# An antibody Fv at the surface of GlpE

## The starting interface

The starting design is an antibody Fv that sits across helices and adjoining loops of the bacterial thiosulfate sulfurtransferase GlpE. All structures and binding outcomes here are model predictions, and experiments might show otherwise.

Target sequence: MDQYSCISTAQALELLKKDATVADIRDQQSFVAGHMPHAVNVNNDNLHQFMQDADMDKPLLVCCYHGISSQSAAQFLVQQGFDEVYSVNGGFEAWRVDFPDQCEK

Starting design: VH: QVQLQESGAGLVKPSETLSLTCGVAGGSIRDLPWSWIRQPPGKGLEWIGEITEIVLSLYNPSLKSRVTISVDTSKSQFSLKLSSVTAADTAVYYCARPDPSIDNANIFGYWGQGTLVTVSS VL: DIQMTQSPSILSASVGDRVTITCRASQSISNKLAWYQQKPGKAPTLVIYDTSKLQSGVPSRFSGTESGTEFTLTISSLQPDDFATYYCQQYLIYPVTFGQGTKLEIK

The predicted pose of the binder on its target:
Amino acid sequence: MDQYSCISTAQALELLKKDATVADIRDQQSFVAGHMPHAVNVNNDNLHQFMQDADMDKPLLVCCYHGISSQSAAQFLVQQGFDEVYSVNGGFEAWRVDFPDQCEK
Amino acid sequence: QVQLQESGAGLVKPSETLSLTCGVAGGSIRDLPWSWIRQPPGKGLEWIGEITEIVLSLYNPSLKSRVTISVDTSKSQFSLKLSSVTAADTAVYYCARPDPSIDNANIFGYWGQGTLVTVSS
Amino acid sequence: DIQMTQSPSILSASVGDRVTITCRASQSISNKLAWYQQKPGKAPTLVIYDTSKLQSGVPSRFSGTESGTEFTLTISSLQPDDFATYYCQQYLIYPVTFGQGTKLEIK
């Protein structure tokens, strides 16, 4: 049965080493101020294009502000055909604290 | 303490658009999914959809073509528009969100009081 | 969509009785099952999540179990405050879906 998993920021870092895709679902202002490496800012305006462009066989990390909202998005994306989907516990706020040198602008 | 309050017209004519607003007090609207759920009189509950992180909406496929959920952060409100209504859309409409102390966004710990919308010609 | 089927539709009981309400999922939902209580004219309130975990503030007379795709809500000693309609909800598969309800009435 396909479903998403919740993972720690440390586990997310390991997946990034394996070429994971990151969907960041925060608003644009928050995304521009800092995001995880290789993140795509996903919203209602680009969701369809994101799914068209994405490699659905690659691990997908979903990042929000505190790790709650990303669970709903992760569940949706698994059902759209992504093979491996993860919600990042604590969101970008936890990532920024745990890995301050692993943030992009 | 978070408080949710639905508002909008209680009577809508067939083929028109149902429009509701949920006011949010005592908490941030940004960080959690915010749902609309409805209950036809004497019947069970139906999840309509949600908006999360203010920019991403997810809808029940059975209603997707007719539903828009959006946020106004300056007013701490989120809204529901349901187009082309029929009598089957008569229901009590609730706004709801998860309890952040539970590690699952798809369980509804906080609800508004609900508002009846009647679709009648 | 996952269909949730509750039984019975109506249950009559007396204060002090042990009561059970059943919810069956149309396919496996793991442990992703919640129970809600709703009193007339009020919004639902969360009672149990993840099949067996009590929401904060819910009395310990409430419990939940599962066997396969069948889920049971039990009230071990019914109190006057427990007469209400109960709904189950699955949250494994999008869209989340609810059972049709079981009305628990005073005998």
């Amino acid at each position: 049965m396909d479903q998403y998993s919740c993972i720690s920021t440390a586990q997310a870092l390991e997946l990034l080493k394996k070429d994971a895709t990151v969907a960041d679902i925060r608003d644009q202002q928050s995304f521009v101020a800092g995001h995880m490496p290789h993140a795509v800012n996903v919203n209602n305006d680009n969701l369809h294009q994101f799914m068209q462009d994405a490699d659905m066989d690659k691990p997908l990390l979903v990042c929000c502000y505190h790790g709650i909202s990303s669970q709903s998005a992760a569940q949706f994306l698994v059902q759209q055909g992504f093979d491996e989907v993860y919600s990042v516990n604590g969101g970008f706020e936890a990532w920024r604290v745990d890995f301050p040198d692993q943030c992009e602008k | 303490q978070v408080q949710l309050q639905e508002s909008g017209a209680g009577l809508v004519k067939p083929s028109e658009t149902l429009s509701l607003t949920c006011g949010v007090a005592g908490g941030s609207i940004r960080d959690l999914p915010w749902s609309w759920i409805r209950q036809p009189p004497g019947k069970g509950l139906e999840w309509i959809g949600e908006i999360t992180e203010i920019v991403l909406s997810l809808y029940n496929p059975s209603l997707k073509s007719r539903v828009t959920i959006s946020v106004d952060t300056s007013k701490s409100q989120f809204s529901l528009k349901l187009s082309s209504v029929t009598a089957a859309d008569t229901a009590v409409y609730y706004c709801a969100r998860p309890d952040p102390s539970i590690d699952n966004a798809n369980i509804f710990g906080y609800w508004g009081q609900g508002t009846l919308v009647t679709v009648s010609s | 969509d996952i269909q949730m089927t509750q039984s019975p539709s109506i249950l009559s009981a007396s204060v002090g009785d042990r009561v059970t309400i059943t919810c069956r999922a149309s396919q496996s939902i793991s442990n992703k099952l919640a129970w809600y209580q709703q009193k007339p004219g009020k919004a639902p309130t969360l009672v149990i999540y993840d099949t067996s975990k009590l929401q904060s503030g819910v009395p310990s007379r409430f419990s939940g179990t599962e066997s396969g795709t069948e889920f049971t809500l039990t009230i071990s000693s019914l109190q006057p405050d427990d007469f209400a309609t109960y709904y189950c909800q699955q949250y494994l598969i999008y869209p989340v879906t609810f059972g049709q309800g079981t009305k628990l009435e005073i005998k």

Numbering is sequential along each chain. Binder residues carry HC (heavy chain) or LC (light chain), and the others belong to the target.

CDR-H2 lies against target Ile25, Asp27 and Asn43 and hydrogen bonds to Asn44 and Ser69. In CDR-H1, HC Arg30 forms a salt bridge with target Asp27. CDR-H3 meets the target helix at Ile68, Gln71 and Ser72, and CDR-L3 follows it to Gln75, Phe76 and Gln79. This design is the first running best.

## Around target Ser69 and Asn44

With HC Pro33Trp + HC Thr52His + LC Tyr94Glu, binding is predicted to be far poorer. Beforehand, both HC residues rest on target Ser69, and LC Tyr94 lies against Gln75 and Phe76. The variant cannot be placed reliably, so its contacts are unknown. Crowding near Ser69 and trading an aromatic ring for a charge are both plausible causes.

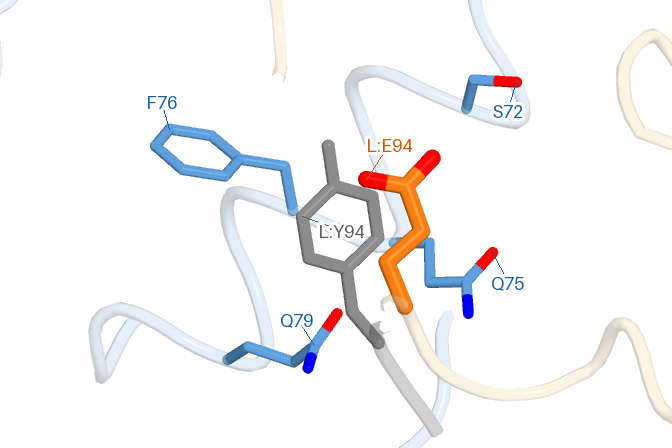
LC Tyr94Glu is shown with target Ser72, Gln75, Phe76 and Gln79, the old side chain in gray, the new in orange and the target in blue. In every panel, a dashed line is a polar contact in that particular model; some don't hold up in repeat predictions, and the text doesn't count them.

The HC Ser57Asp + LC Tyr91Phe variant looks like a large step backward in the predictions. HC Ser57 hydrogen bonds to target Asn44 through both backbone and side chain, whereas aspartate hardly reaches it. HC Val55 also loses a bond to Asn44, and HC Thr52 its bond to Ser69. LC position 91 has no steady contact either way, so suspicion falls on the new charge, though it is not tested alone.

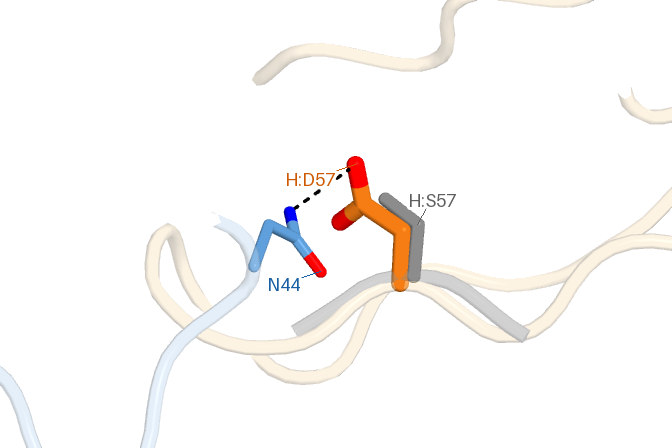
HC Ser57Asp is shown beside target Asn44.

In the event of HC Pro100Ala, computed affinity will probably stay put. The proline has no lasting target contact and alanine only grazes Ile68, suggesting that the ring matters little here. The replacement is not kept.

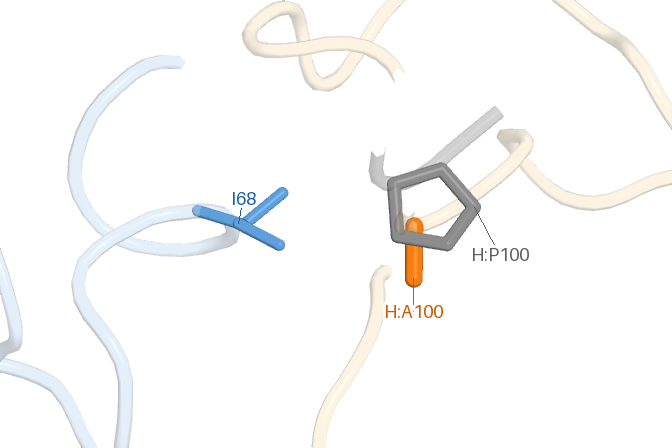
HC Pro100Ala is shown near target Ile68.

If HC Leu32Ser + HC Ser57Val were made, modelled binding would probably be compromised. HC Leu32 leans on target Ile68 and makes a backbone hydrogen bond to Ser69, and the small serine gives up both. HC Val57 keeps the backbone bond to target Asn44 but has no hydroxyl for the second bond. Either loss could matter, and the starting design stands.

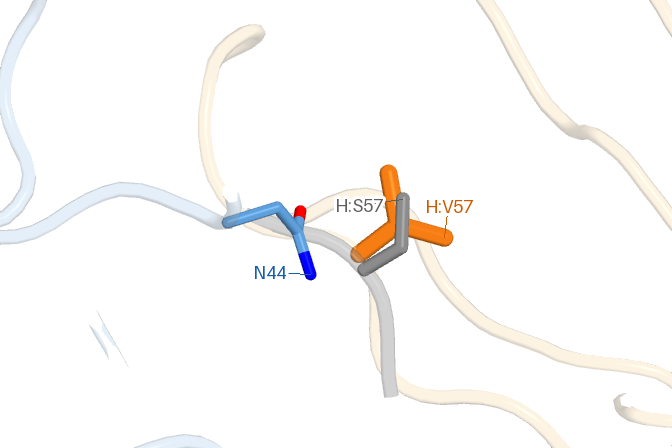
HC Ser57Val is shown beside target Asn44.

## CDR-H3 and CDR-H2

Taken on its own, HC Ala105Pro is predicted to favor binding, and it becomes the running best. Alanine touches target Ile68 and makes a backbone hydrogen bond to Gln71. Proline gives up that bond but fits against Ile68, Gln71 and Ser72. Broader contact with the helix, perhaps helped by a stiffer loop, seems to outweigh the loss.

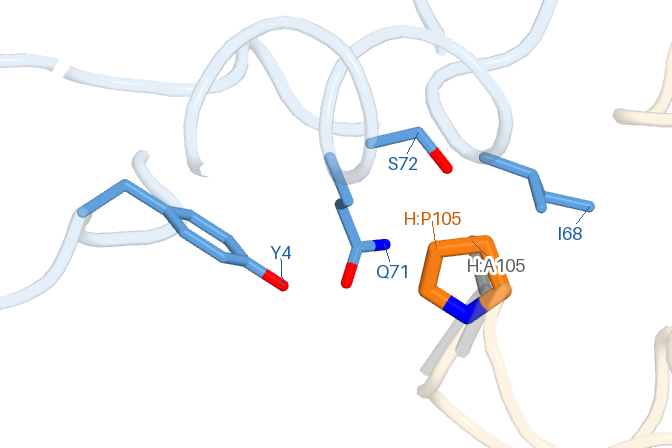
HC Ala105Pro is shown with target Tyr4, Ile68, Gln71 and Ser72.

Our model suggests that HC Leu56Ile + HC Ile102Glu hinders recognition of the target. HC Ile56 keeps leucine's contacts with target Ile25 and Asn43 and adds Val42, while HC position 102 makes no steady contact before or after. Elsewhere, HC Leu58 and HC Pro105 both slip off target Ser72, so the cost may be indirect. Neither replacement is kept.

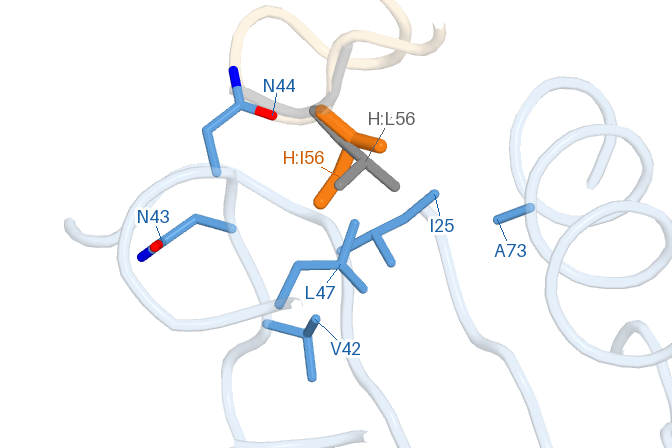
HC Leu56Ile is shown with target Ile25, Val42, Asn43 and Leu47.

If HC Ser57Asn is made, binding is expected to be comparable. Asparagine preserves both hydrogen bonds to target Asn44 and also presses against it, although HC Thr52 and LC Tyr94 lose some packing. A neutral amide seems able to stand in for the hydroxyl. The running best keeps serine.

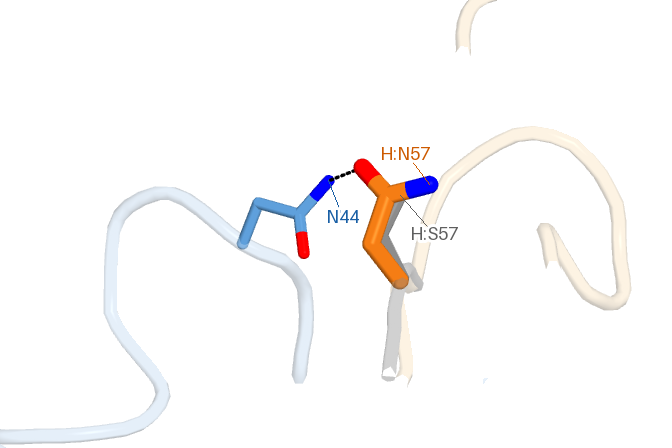
HC Ser57Asn is shown beside target Asn44.

Honestly, HC Glu53Asp + HC Leu58Val looks like a wash in the model and is set aside. The shorter acid keeps a hydrogen bond to target Ser69 and exchanges contact with Cys64 for contact with Tyr65, including a bond to its backbone. HC Val58 still reaches target Phe76 but leaves Ser72. Gains and losses may simply cancel.

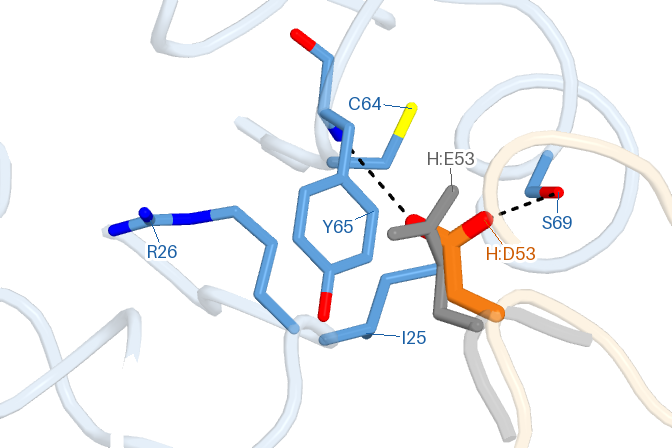
HC Glu53Asp is shown with target Ile25, Cys64, Tyr65 and Ser69.

## Along the target helix and toward Ile25

With HC Leu58Val + LC Leu92Val + LC Tyr94Trp, predicted affinity decreases sharply. HC Val58 now only brushes target Phe76, and LC Val92 loses leucine's packing against Gln3 and backbone bond to Gln75. LC Trp94 covers Ser72, Gln75 and Phe76 as tyrosine does in the running best, but lacks its hydrogen bonds to Ser72 and Gln79. Since HC Leu58Val is tolerated in the previous variant, the LC pair is the likelier cause.

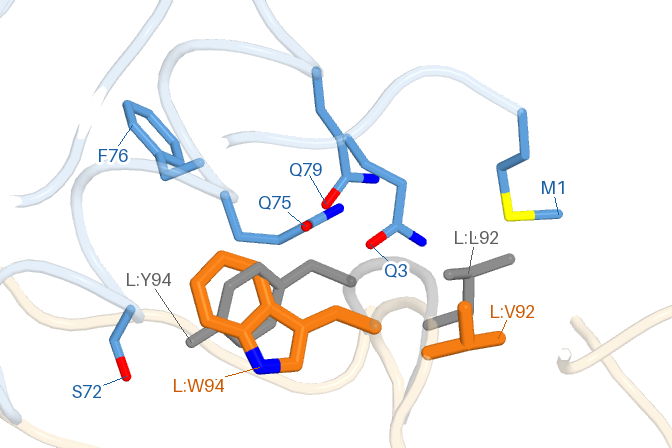
LC Tyr94Trp and LC Leu92Val are shown with target Gln3, Ser72, Gln75, Phe76 and Gln79.

If HC Leu32Tyr + HC Thr52Ile + HC Val55Thr were made, computed binding would probably be improved, so this variant becomes the running best. HC Tyr32 stays on target Ile68 and recovers a backbone bond to Ser69. HC Ile52 trades threonine's bond to Ser69 for packing that extends to Ser72, though HC Glu50 and HC Leu58 lose their hold there. HC Thr55, shaped like valine but bearing a hydroxyl, nestles against target Ile25 and hydrogen bonds to its backbone. Each could help, and their shares cannot be separated.

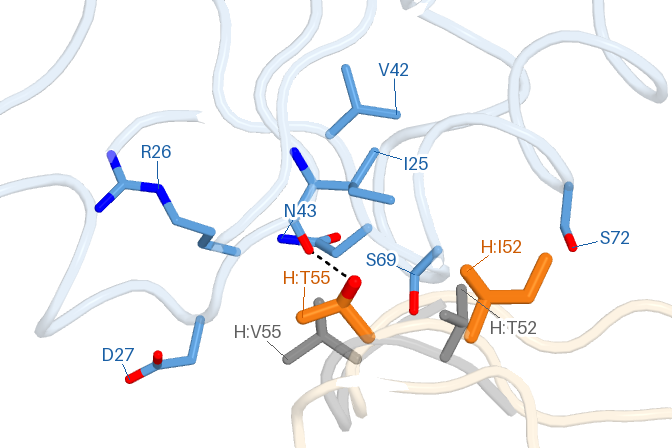
HC Val55Thr and HC Thr52Ile are shown with target Ile25, Asp27, Asn43, Ser69 and Ser72.

Taken as a set, HC Glu53Asp + HC Ile102Glu + HC Asp103Gly appears binding-neutral in the model and is not adopted. HC Asp53 retains the bond to target Ser69 but loses glutamate's reach to Arg26, Cys64 and the Tyr65 backbone. HC position 102 still lacks a steady contact, and HC position 103 only skims target Gln71 either way, which may explain why such different side chains are accepted.

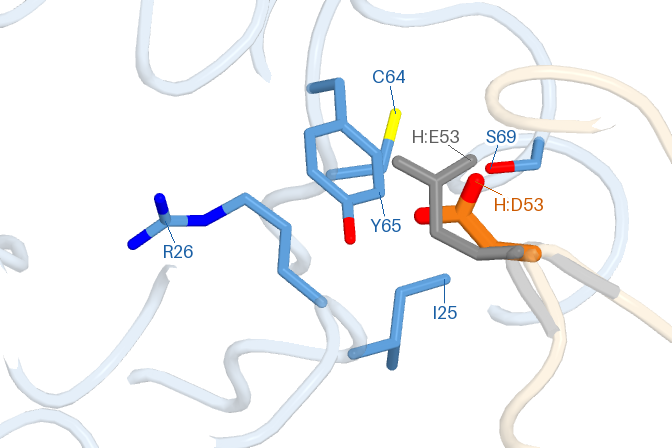
HC Glu53Asp is shown with target Ile25, Arg26, Cys64, Tyr65 and Ser69.

The model suggests that HC Asp31Leu + HC Leu56Ile + HC Leu58Trp hinders recognition. HC Leu31 lies against target Tyr65 and His66 but loses aspartate's hydrogen bonds to His66 and Ser69. HC Ile56 loses leucine's contact with target Leu47, while HC Trp58 spreads from Phe76 onto Ser72 and Ala73. The added nonpolar contact apparently does not repay these losses, and the running best holds.

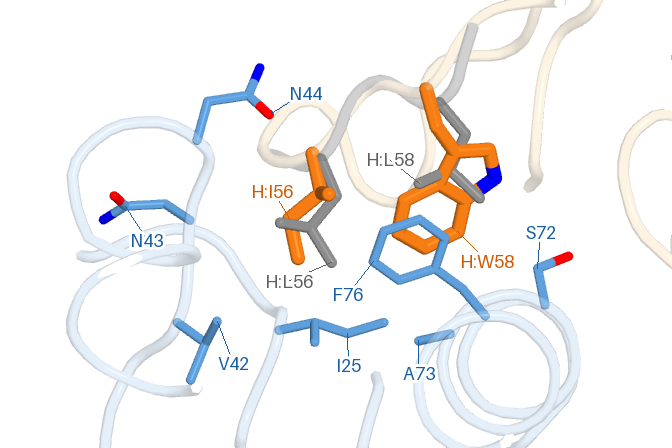
HC Leu56Ile and HC Leu58Trp are shown with target Ile25, Val42, Ser72, Ala73 and Phe76.

## From target Asp27 to Phe76

With HC Arg30Tyr + HC Glu53Asp + HC Ser57Thr, predicted binding is likely to be comparable. HC Tyr30 stays against target Tyr65 without arginine's hydrogen bond to it or salt bridge to Asp27, suggesting that the bridge is dispensable in this setting. HC Asp53 again holds Ser69 while covering less surface, and HC Thr57 preserves both bonds to Asn44. The variant is not carried forward.

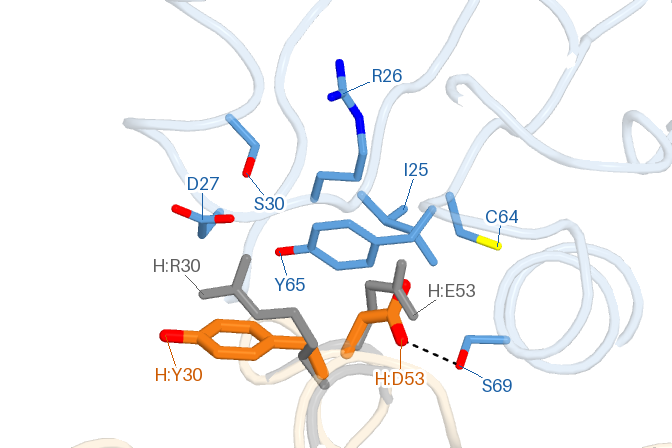
HC Glu53Asp and HC Arg30Tyr are shown with target Asp27, Cys64, Tyr65 and Ser69.

HC Ser57Thr + HC Leu58Asn looks like an improvement in the predictions and becomes the running best. Threonine bonds to target Asn44 just as serine does, and asparagine rests on Phe76 just as leucine does. HC Pro33 gains contact with target Ser72 while LC Tyr94 loses its packing there. These contacts do not explain the gain, and neither replacement is tested alone.

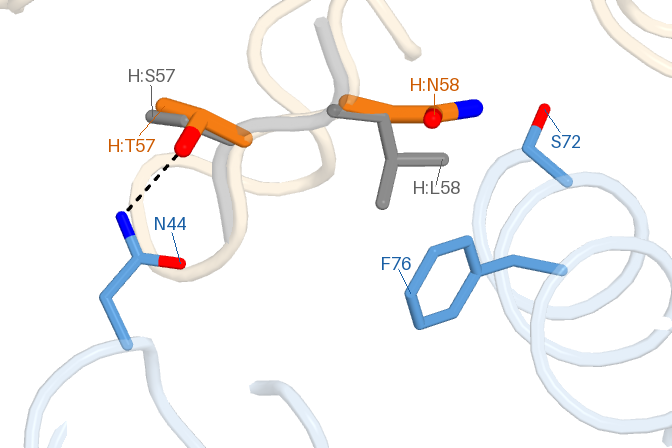
HC Ser57Thr and HC Leu58Asn are shown with target Asn44, Ser72 and Phe76.

In the event of HC Asp31Lys + HC Leu56Gln + HC Asn106Gly, affinity is expected to fall steeply. In the running best, HC Asp31 bonds to target His66, HC Leu56 sits among Ile25, Val42, Asn43 and Leu47, and HC Asn106 grazes Ser72. No dependable complex emerges for the variant. A reversed charge, a polar amide in a mostly nonpolar patch or a looser CDR-H3 could each contribute.

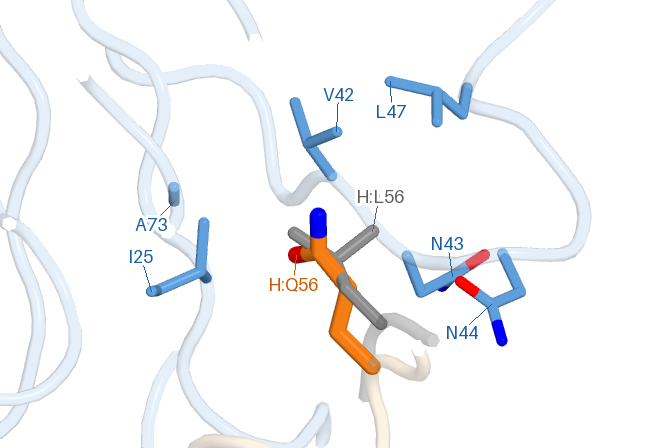
HC Leu56Gln is shown with target Ile25, Val42, Asn43 and Leu47.

If HC Ile54Thr + LC Ile93Thr were made, modelled binding would probably be about the same. The smaller HC Thr54 nearly loses isoleucine's contact with target Asp27, while LC Thr93 keeps the contact with Met1. Neither site seems to need a large nonpolar side chain, but the running best retains both isoleucines.

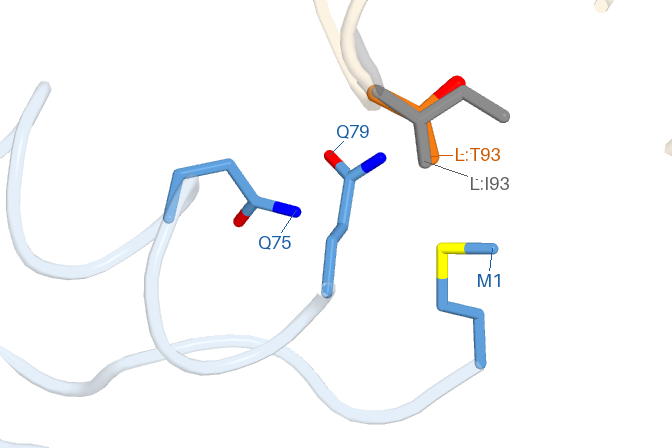
LC Ile93Thr is shown with target Met1, Gln75 and Gln79.

Taken together, HC Glu53Asp + HC Leu56Ile + HC Thr57Ser is predicted to be binding-neutral and is not kept. HC Asp53 holds target Ser69 but leaves Ile25 and Cys64, HC Ile56 retains only Ile25 of leucine's partners, and HC Ser57 keeps both bonds to Asn44. New hydrogen bonds elsewhere, including HC Arg30 to target Tyr65 and LC Leu92 to Gln3, may offset the thinner packing.

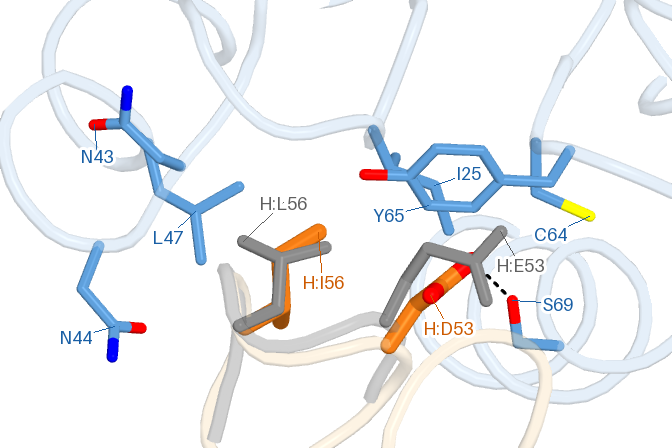
HC Glu53Asp and HC Leu56Ile are shown with target Ile25, Leu47, Cys64, Tyr65 and Ser69.

## The whole interface

The overall best design carries HC Leu32Tyr + HC Thr52Ile + HC Val55Thr + HC Ser57Thr + HC Leu58Asn + HC Ala105Pro. It is predicted to bind far better than the start, with a confidently modelled interface.

Final design: VH: QVQLQESGAGLVKPSETLSLTCGVAGGSIRDYPWSWIRQPPGKGLEWIGEIIEITLTNYNPSLKSRVTISVDTSKSQFSLKLSSVTAADTAVYYCARPDPSIDNPNIFGYWGQGTLVTVSS VL: DIQMTQSPSILSASVGDRVTITCRASQSISNKLAWYQQKPGKAPTLVIYDTSKLQSGVPSRFSGTESGTEFTLTISSLQPDDFATYYCQQYLIYPVTFGQGTKLEIK

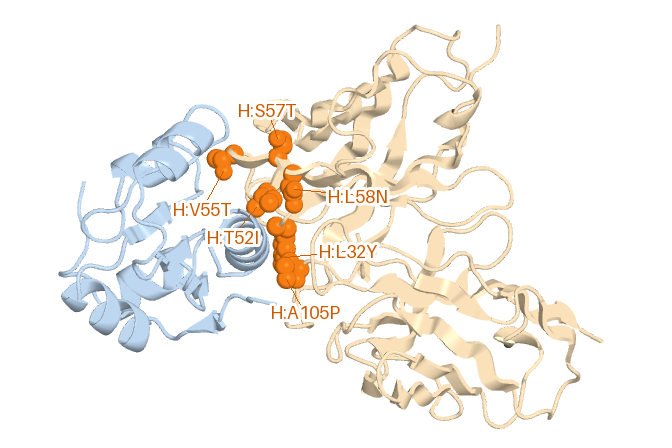
The final complex is shown with the target in pale blue, the binder in pale orange and the side chains that differ from the start as orange spheres.

The predictions favor a binder that matches CDR-H2 to the target's mix of polar and nonpolar surface. HC position 57 suits a neutral side chain that hydrogen bonds to Asn44: serine, threonine or asparagine. HC position 53 accepts either acid facing Ser69. Leucine is the safest choice at HC position 56, against Ile25, Val42 and Leu47, since isoleucine appears only in level or poorer variants.

Along the target helix, proline at HC position 105 is the one gain isolated by a single replacement. HC Tyr32, HC Ile52 and HC Thr55 are favored as a group, combining helix packing with a bond to the Ile25 backbone, and HC Thr57 and HC Asn58 are favored as a pair. LC Leu92 and LC Tyr94 are best left in place, the tyrosine offering both a ring for target Phe76 and a hydroxyl for Ser72.

The warnings all come from combined replacements and are less certain. The predictions disfavor aspartate or valine at HC position 57, serine at HC position 32, bulky rings at HC positions 33 and 52 together, glutamine at HC position 56, and giving up the bond from HC Asp31 to target His66.